# A nanobody against a bacterial ferredoxin subunit

A loop histidine, just beyond a cysteine and a proline, is the landmark of this binding site. Acidic side chains and a mostly nonpolar loop complete the surface, which belongs to a bacterial ferredoxin subunit of nitrite reductase and ring-hydroxylating dioxygenase.

Target sequence: MPEIRVSSISEIADGASLRVDVDGMRVVVVHIGDNWYALGDRCSHAEASLSEGQIDSEACAIECPKHGAMFSLVSGEPASLPATRPVPTYGVRVDGDDVLVVVP

Starting binder, a 122-residue nanobody: QVQLQESGGGLVQPGGSLRLSCAASGFTSSIYIESWVRQAPGEGREWVSDIRSRTGKTYYADSVKGRFTIARDNVKNTLYLLMDSLKSDDTAVYYCARFDYYPPTPEYEIYWGQGTQVTVSS

This is the structural model for those sequences.
């Protein structure tokens, strides 16, 4: 499956996220410790960018800024109300200093 | 055994006010989200409001923003919903719900109360 470089490691601090355009898709890339996650950037409940929301490192989730819906960084599934539908997830690989997102 | 018990529902006139309570017992997680959810007759559940345990940050559905206030008493371990300017559309069974988190795992548990009826009628 193709991989697209979206950033360097240093562009996304530990506990931070970055919205990137990957092959015409809006994706939020999240950095927590040694782990990297990628989700569709659009909240499934309302028109909002997940990259503008808070990251809950302890719950391994990202919070939509509009109504506070949380999504698991691992599965994309809703982890709180009001969301009832998942967001898509994408693979992330780090190669040297490069952060790569796996596109479908 | 964990338990959520709602109270404070009743019959009220349009424009009136009510305070709902949800007493929690038996919970051990310190990281959780408490929610109010309502269900009108013949309809699905509608999320109303959330409060975060650690930060106290609150969120509201657009339909209740500015009229309802979610709050928590940590000493009594009780969640509240202060409802002002009530309308007939607010008639529903109101449930409290709680999402408990157990880091470092991504898993969570959801618990529901039994509900309390709110009826707004002239």
């Amino acid at each position: 499956m193709p991989e697209i470089r979206v950033s360097s490691i240093s562009e996304i601090a530990d506990g931070a996220s970055l919205r990137v355009d990957v092959d015409g898709m809006r994706v939020v890339v999240v950095h927590i410790g040694d782990n990297w996650y990628a989700l569709g950037d659009r909240c499934s409940h309302a028109e909002a960018s997940l990259s503008e929301g808070q990251i809950d490192s302890e719950a391994c989730a990202i919070e939509c800024p509009k109504h506070g819906a949380m999504f698991s960084l691992v599965s994309g599934e809703p982890a709180s109300l009001p969301a009832t539908r998942p967001v898509p997830t994408y693979g992330v690989r780090v190669d040297g200093d490069d952060v790569l997102v796996v596109v479908p | 055994q964990v338990q959520l018990q709602e109270s404070g529902g009743g019959l009220v006139q349009p424009g009136g006010s009510l305070r709902l309570s949800c007493a929690a017992s038996g919970f051990t997680s310190s990281i959780y989200i408490e929610s109010w959810v309502r269900q009108a007759p013949g309809e699905g559940r509608e999320w109303v409001s959330d409060i975060r345990s650690r930060t106290g940050k609150t969120y509201y559905a657009d339909s209740v923003k500015g009229r309802f206030t979610i709050a928590r008493d940590n000493v009594k371990n009780t969640l509240y919903l202060l409802m002002d300017s009530l309308k007939s559309d607010d008639t529903a069974v109101y449930y409290c719900a709680r999402f408990d988190y157990y880091p470092p795992t991504p898993e969570y548990e959801i618990y529901w109360g039994q509900g309390t009826q709110v009826t707004v009628s002239s």

All structures and binding effects described here are computed rather than measured. Numbering is sequential along each chain and follows no antibody scheme. Each design is made from, and compared with, the best so far, called the template.

## CDR2 beside the histidine loop

The first design combines R52H in CDR2 with P106A in CDR3, and is predicted to help binding. Binder Arg52 forms a salt bridge with target Glu63. His52 gives this up, keeps a hydrogen bond to the Gly68 backbone and settles against Met70. Ala106 only grazes target Val74, where proline rested. A compact ring may suit position 52, though neither substitution is tested alone. Both carry forward.

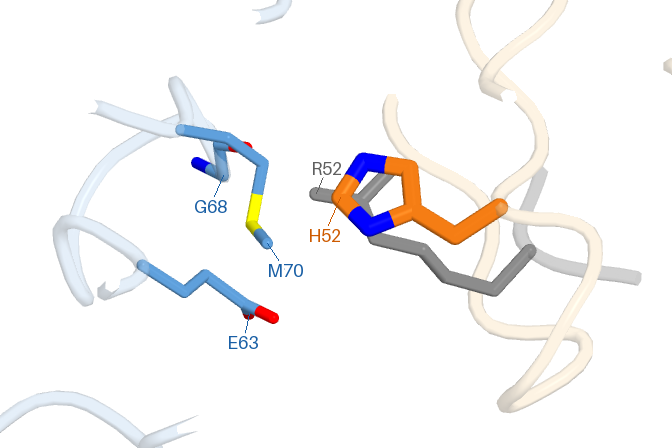
R52H beside target Glu63, Gly68 and Met70, with the old side chain gray, the new one orange and target residues blue. Throughout, dashed lines are the polar contacts of just the one model drawn; the text follows the consensus of the predictions, so the two can differ.

Bearing S35D in CDR1 and Y59T in CDR2, the binder is predicted to bind much less strongly. In the template, Ser35 brushes target Leu81, while Tyr59 lies against His67 and Gly68 and hydrogen-bonds to Glu63. The variant cannot be placed reliably, so the lost ring and a charge near leucine are only possible causes.

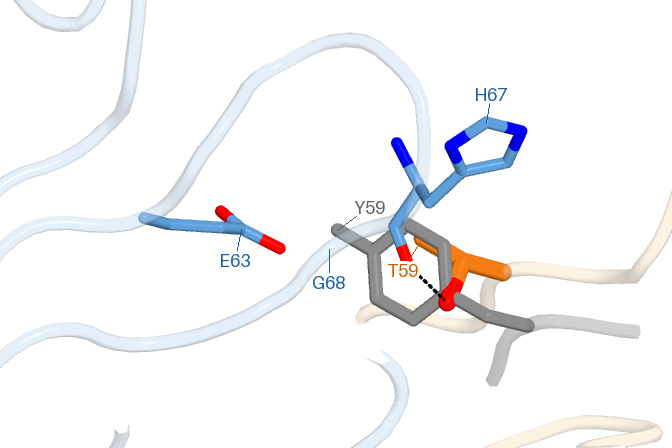
Y59T with target Glu63, His67 and Gly68.

The design with I33V in CDR1 and T55S and Y59F in CDR2 performs better than the template in the predictions. Phe59 retains the packing against target His67 and Gly68, suggesting that tyrosine's hydroxyl bond to Glu63 is dispensable. Binder His52 now bonds to that glutamate. Val33 keeps target Ser80 but leaves Met70, and position 55 makes no lasting contact either way. All three substitutions enter the template.

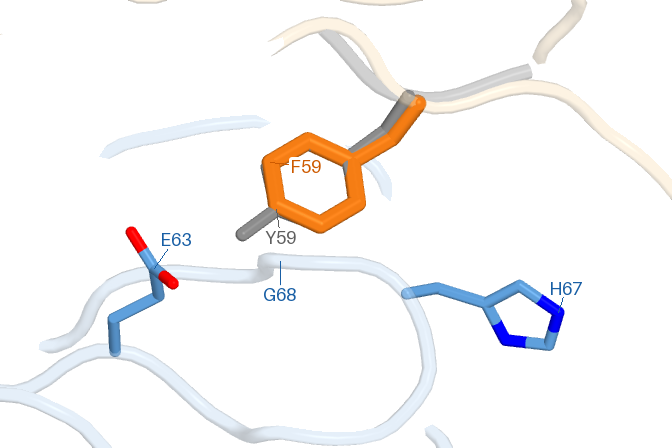
Y59F with target Glu63, His67 and Gly68.

## The CDR3 aromatics and neighbouring loops

The CDR3 variant F99L with Y108H is computed to bind far less strongly than the template. Binder Phe99 spans the target loop from Pro78 to Leu81, whereas leucine hardly reaches Ala79 and Ser80. His108 stays on target Ala79 but lacks tyrosine's contact with Ser72 and bond to the Ala59 backbone. Poorer coverage of this surface probably contributes.

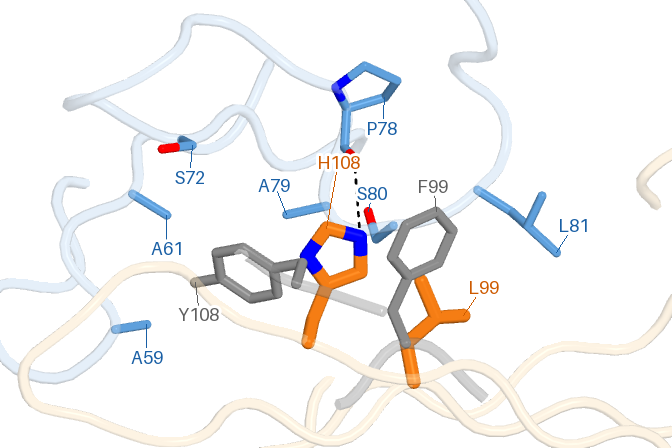
F99L and Y108H with target Ala59, Ser72 and Pro78 through Leu81.

With S35K and Y101D, binding is expected to be far less tight than the template's. No dependable complex emerges. Charges replace binder Ser35, near target Leu81, and CDR3 Tyr101, which rests on target Ala59. Such nonpolar neighbours would offer little compensation for stripping water from a charged group.

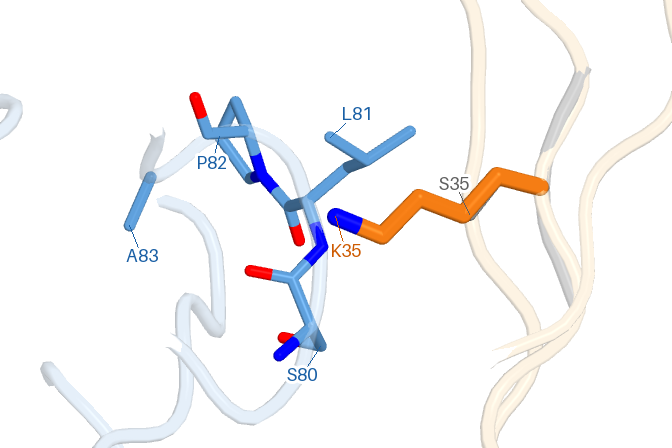
S35K laid onto the earlier design's pose, with target Ser80, Leu81 and Pro82.

Relative to the template, I31T in CDR1 with K57Y in CDR2 is predicted to bind worse. Thr31 trades packing on target Glu58 and Ala59 for a hydrogen bond to Glu58. Tyr57 leans on target Gln54, losing lysine's hydrogen bond there and its salt bridge with Glu63. Either exchange could account for the decline.

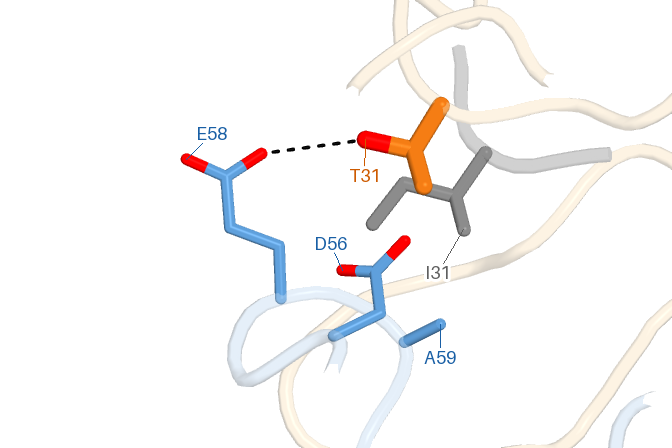
I31T with target Asp56, Glu58 and Ala59.

The CDR1 pair V33L and S35Y appears to hurt modelled binding severely. Binder Val33 sits against target Ser80, and Ser35 just reaches Leu81. Enlarging both may crowd that loop, but the variant's placement is too uncertain to show it.

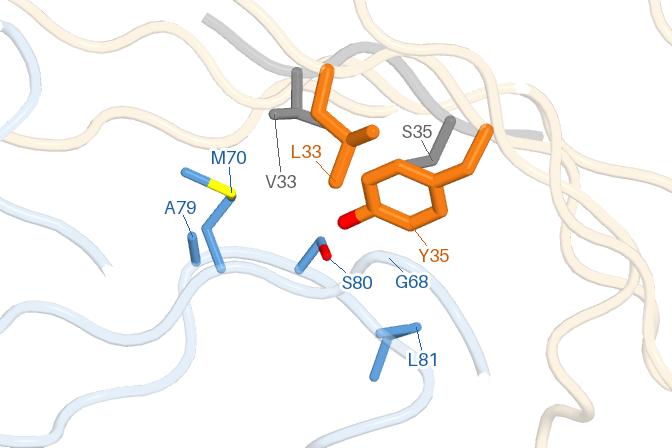
V33L and S35Y with target Met70, Ala79, Ser80 and Leu81.

Carrying F59S and Y108W, the binder is predicted to hold the target far less strongly. Ser59 hydrogen-bonds to the backbone of target His67 but gives up the ring's packing on His67 and Gly68. Trp108 touches target Ala59 and Ala79 without tyrosine's hydrogen bond, and binder His52 loses its bond to Glu63. The new polar contact seems a poor replacement for these losses.

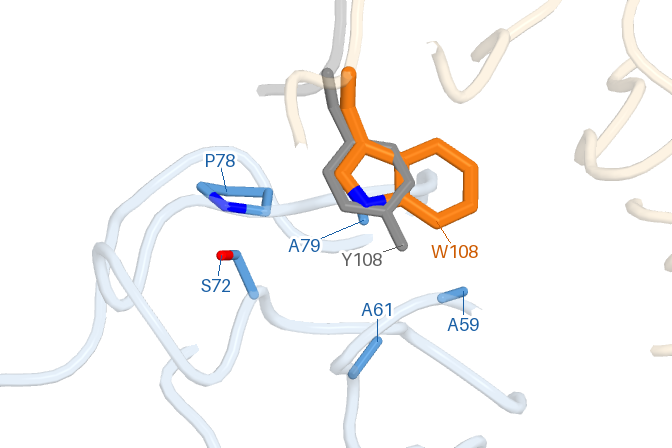
Y108W with target Ala59, Ser72, Pro78 and Ala79.

## The target's edge from Gln54 to Glu63

The CDR3 variant P104G outperforms the template in computed binding. Proline makes no persistent contact, whereas Gly104 forms a backbone-to-backbone hydrogen bond with target Glu58. Glycine supplies the amide hydrogen and flexibility that proline lacks, which plausibly lets the loop approach. Binder Ser55 also gains a bond to target Glu63, although the salt bridges from Arg54 to Glu58 and from Lys57 to Glu63 disappear. P104G is kept.

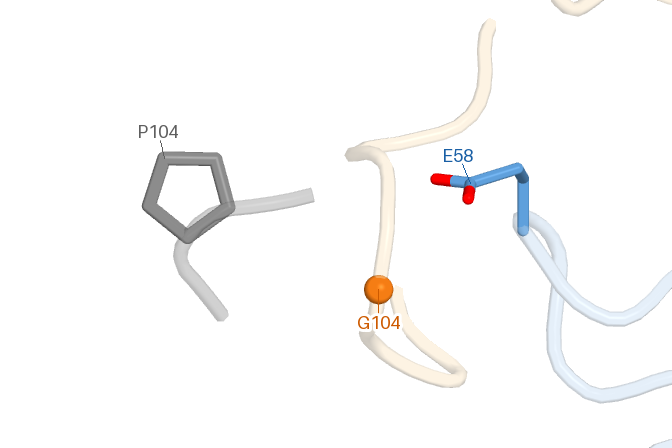
P104G beside target Glu58, with the old binder laid onto the new pose.

The K57S variant is predicted to bind about as strongly as the template. Serine preserves the hydrogen bond to target Gln54 without lysine's packing, so length and charge seem to matter little here in this template. The substitution is not adopted.

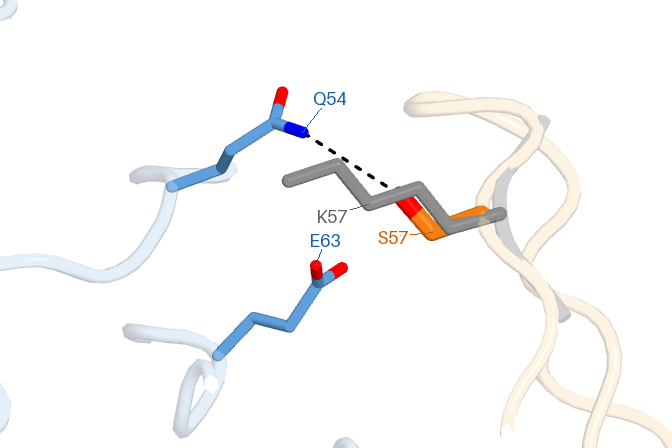
K57S with target Gln54 and Glu63.

With K57G and Y108F, the binder is expected to bind more tightly than the template. Gly57 lets go of target Gln54. Phe108 remains on target Ala79 but loses the hydrogen bond that tyrosine, in this template, makes to the Pro78 backbone. The contacts do not explain the gain. Both substitutions carry forward.

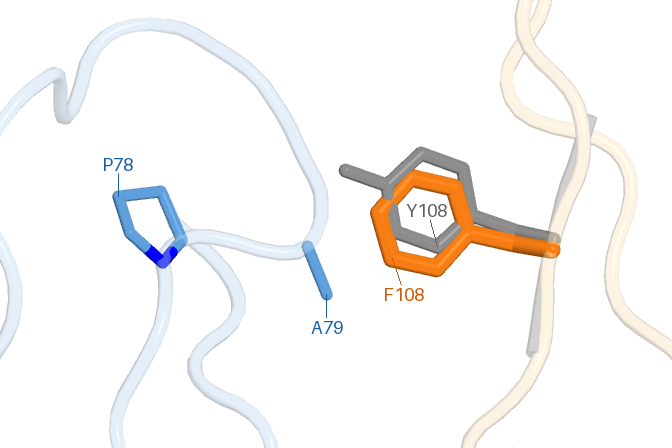
Y108F with target Pro78 and Ala79.

## Rings against the target's loops

Relative to the template, the combination of S35Y, F59L and T105F has far worse predicted binding. Binder Phe59 now covers target Glu63, Lys66, His67 and Gly68, while Ser35 skims Leu81 and CDR3 Thr105 skims Glu58 through Cys60. The variant has no trustworthy bound arrangement, so lost aromatic packing and added bulk both remain candidates.

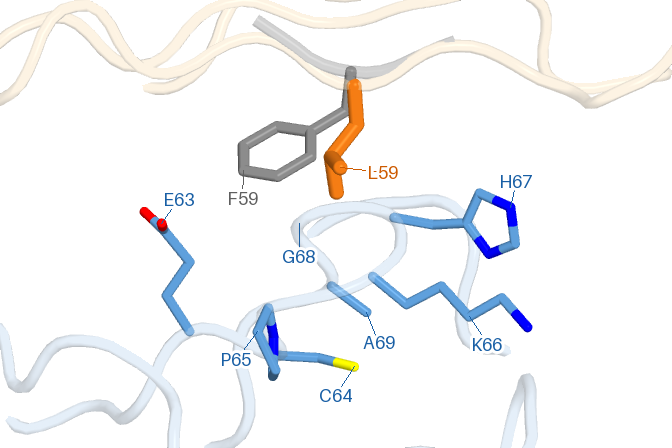
F59L laid onto the earlier design's pose, with target Glu63, Lys66, His67 and Gly68.

Together, F99T, Y101G and F108H sharply hurt computed binding. Thr99 retains only Ser80 of phenylalanine's target partners. Gly101 loses the packing on target Ala59 and Ala79 and the bond to the Ala79 backbone. His108 bonds to that backbone instead, apparently too little to offset the missing aromatic surface.

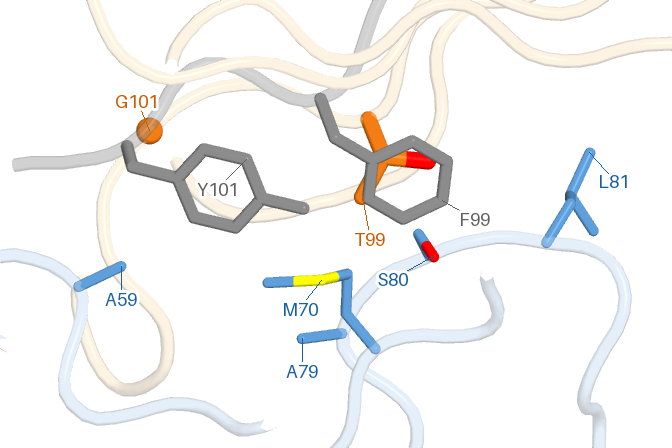
F99T and Y101G with target Ala59, Ala79, Ser80 and Leu81.

## CDR2 and the acidic side chains

Bearing H52F, G104A and F108Y, the binder is predicted to bind much less strongly. Phe52 keeps target Met70 but cannot make histidine's hydrogen bonds to Glu63 and the Gly68 backbone. Ala104 disengages from target Glu58, perhaps because the loop needs a shape that favors glycine. Tyr108 gains a bond to the target's Ala59 backbone without rescuing the design.

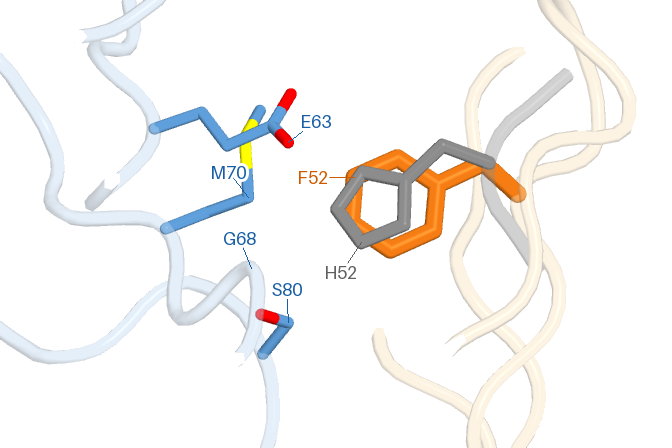
H52F with target Glu63, Gly68 and Met70.

The S55T variant performs worse than the template in the predictions. Binder Ser55 hydrogen-bonds to target Glu63, whereas threonine only brushes Glu63 and Gln54. Binder Gly104 also loses part of its bonding to Glu58. Threonine keeps the hydroxyl, so its extra methyl group probably disturbs the geometry.

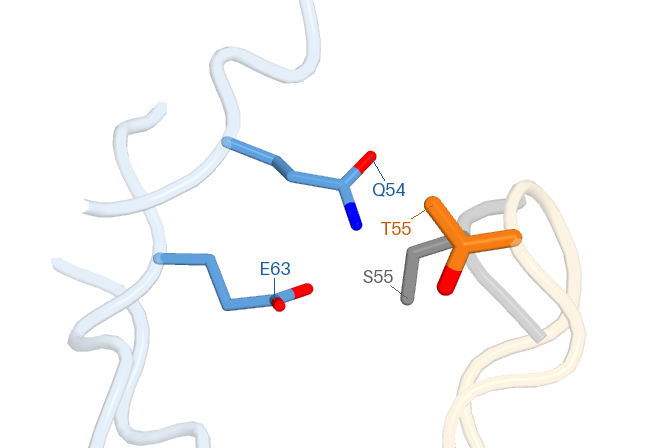
S55T with target Gln54 and Glu63.

The F59M variant is computed to bind far less strongly than the template. Methionine still meets target His67 and Gly68 but leaves Glu63 and Lys66, and binder His52 loses its hydrogen bonds. This lone substitution suggests that hydrophobicity is not enough, and that a flat, rigid ring also steadies nearby contacts.

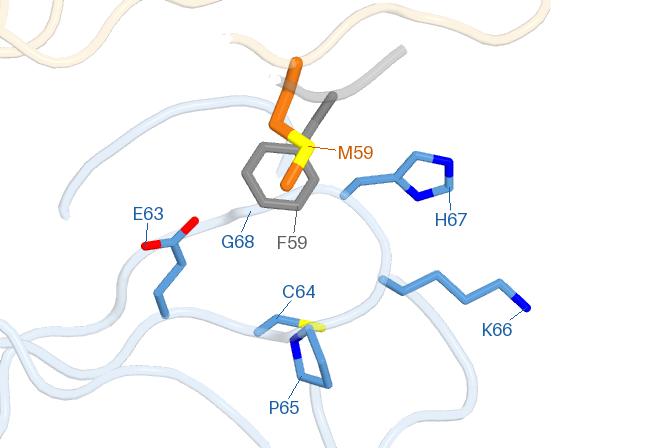
F59M with target Glu63, Lys66, His67 and Gly68.

With R54N and A106Q, binding is expected to be far less tight. Asn54 replaces arginine's salt bridge to target Asp56 with a hydrogen bond and no longer reaches Glu58. Gln106 only grazes target Val74, against which alanine now fits. Losing a positive charge beside acidic residues is a likely cost, though the effects cannot be separated.

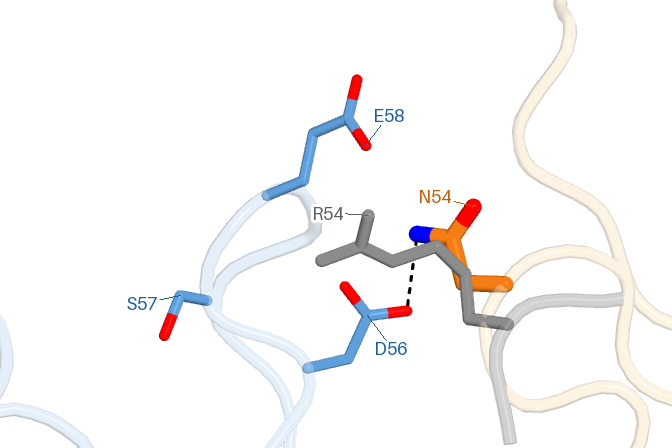
R54N with target Asp56, Ser57 and Glu58.

Relative to the template, H52R with A106L and I110L in CDR3 is predicted to bind far worse. Arg52 restores the salt bridge to target Glu63, but binder Ser55 loses its bond there and Arg54 its packing on Asp56 and Glu58. Leu106 leaves target Val74, and position 110 has no stable contact before or after. The larger side chains at 52 and 106 may fit less well.

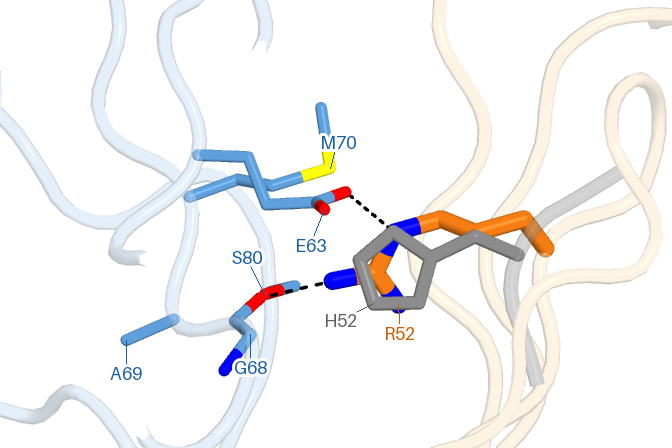
H52R with target Glu63, Gly68 and Met70.

## The interface as a whole

The best design carries I33V, R52H, T55S, K57G, Y59F, P104G, P106A and Y108F. Its predicted binding is far better than the starting binder's, and its interface is modelled with confidence.

Final sequence: QVQLQESGGGLVQPGGSLRLSCAASGFTSSIYVESWVRQAPGEGREWVSDIHSRSGGTFYADSVKGRFTIARDNVKNTLYLLMDSLKSDDTAVYYCARFDYYPGTAEFEIYWGQGTQVTVSS

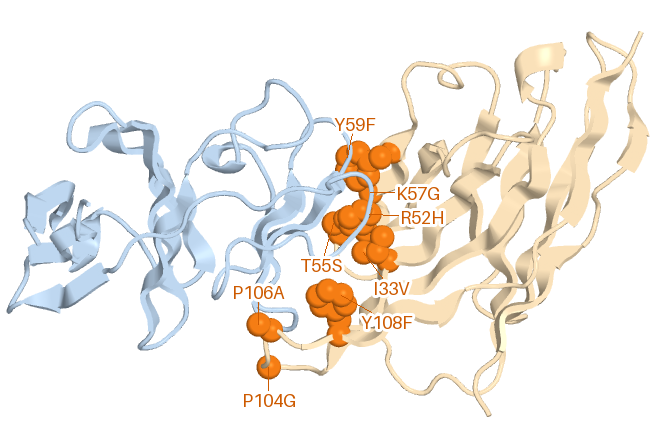
The final complex, with the target pale blue, the binder pale orange and side chains that differ from the start as orange spheres.

The predictions favor aromatic rings against the target's loops. The clearest case is binder Phe59 beside target His67. Phe99, Tyr101 and Phe108 gather around target Ala79, though their evidence comes from combined substitutions. Framework Trp47 and Asp62 also contact His67 but are never varied.

At the acidic edge, single substitutions support glycine at binder position 104, whose backbone meets target Glu58, and serine at 55, which bonds to Glu63. Combined substitutions suggest histidine at 52 for target Glu63, Gly68 and Met70, arginine at 54 for Asp56, and small residues at 33, 35 and 106. Position 57 can be small too.

The changes to avoid, by these predictions, are removing the rings at 59, 99 or 101, placing bulk or charge at 35, and gaining a salt bridge at the expense of the surrounding fit.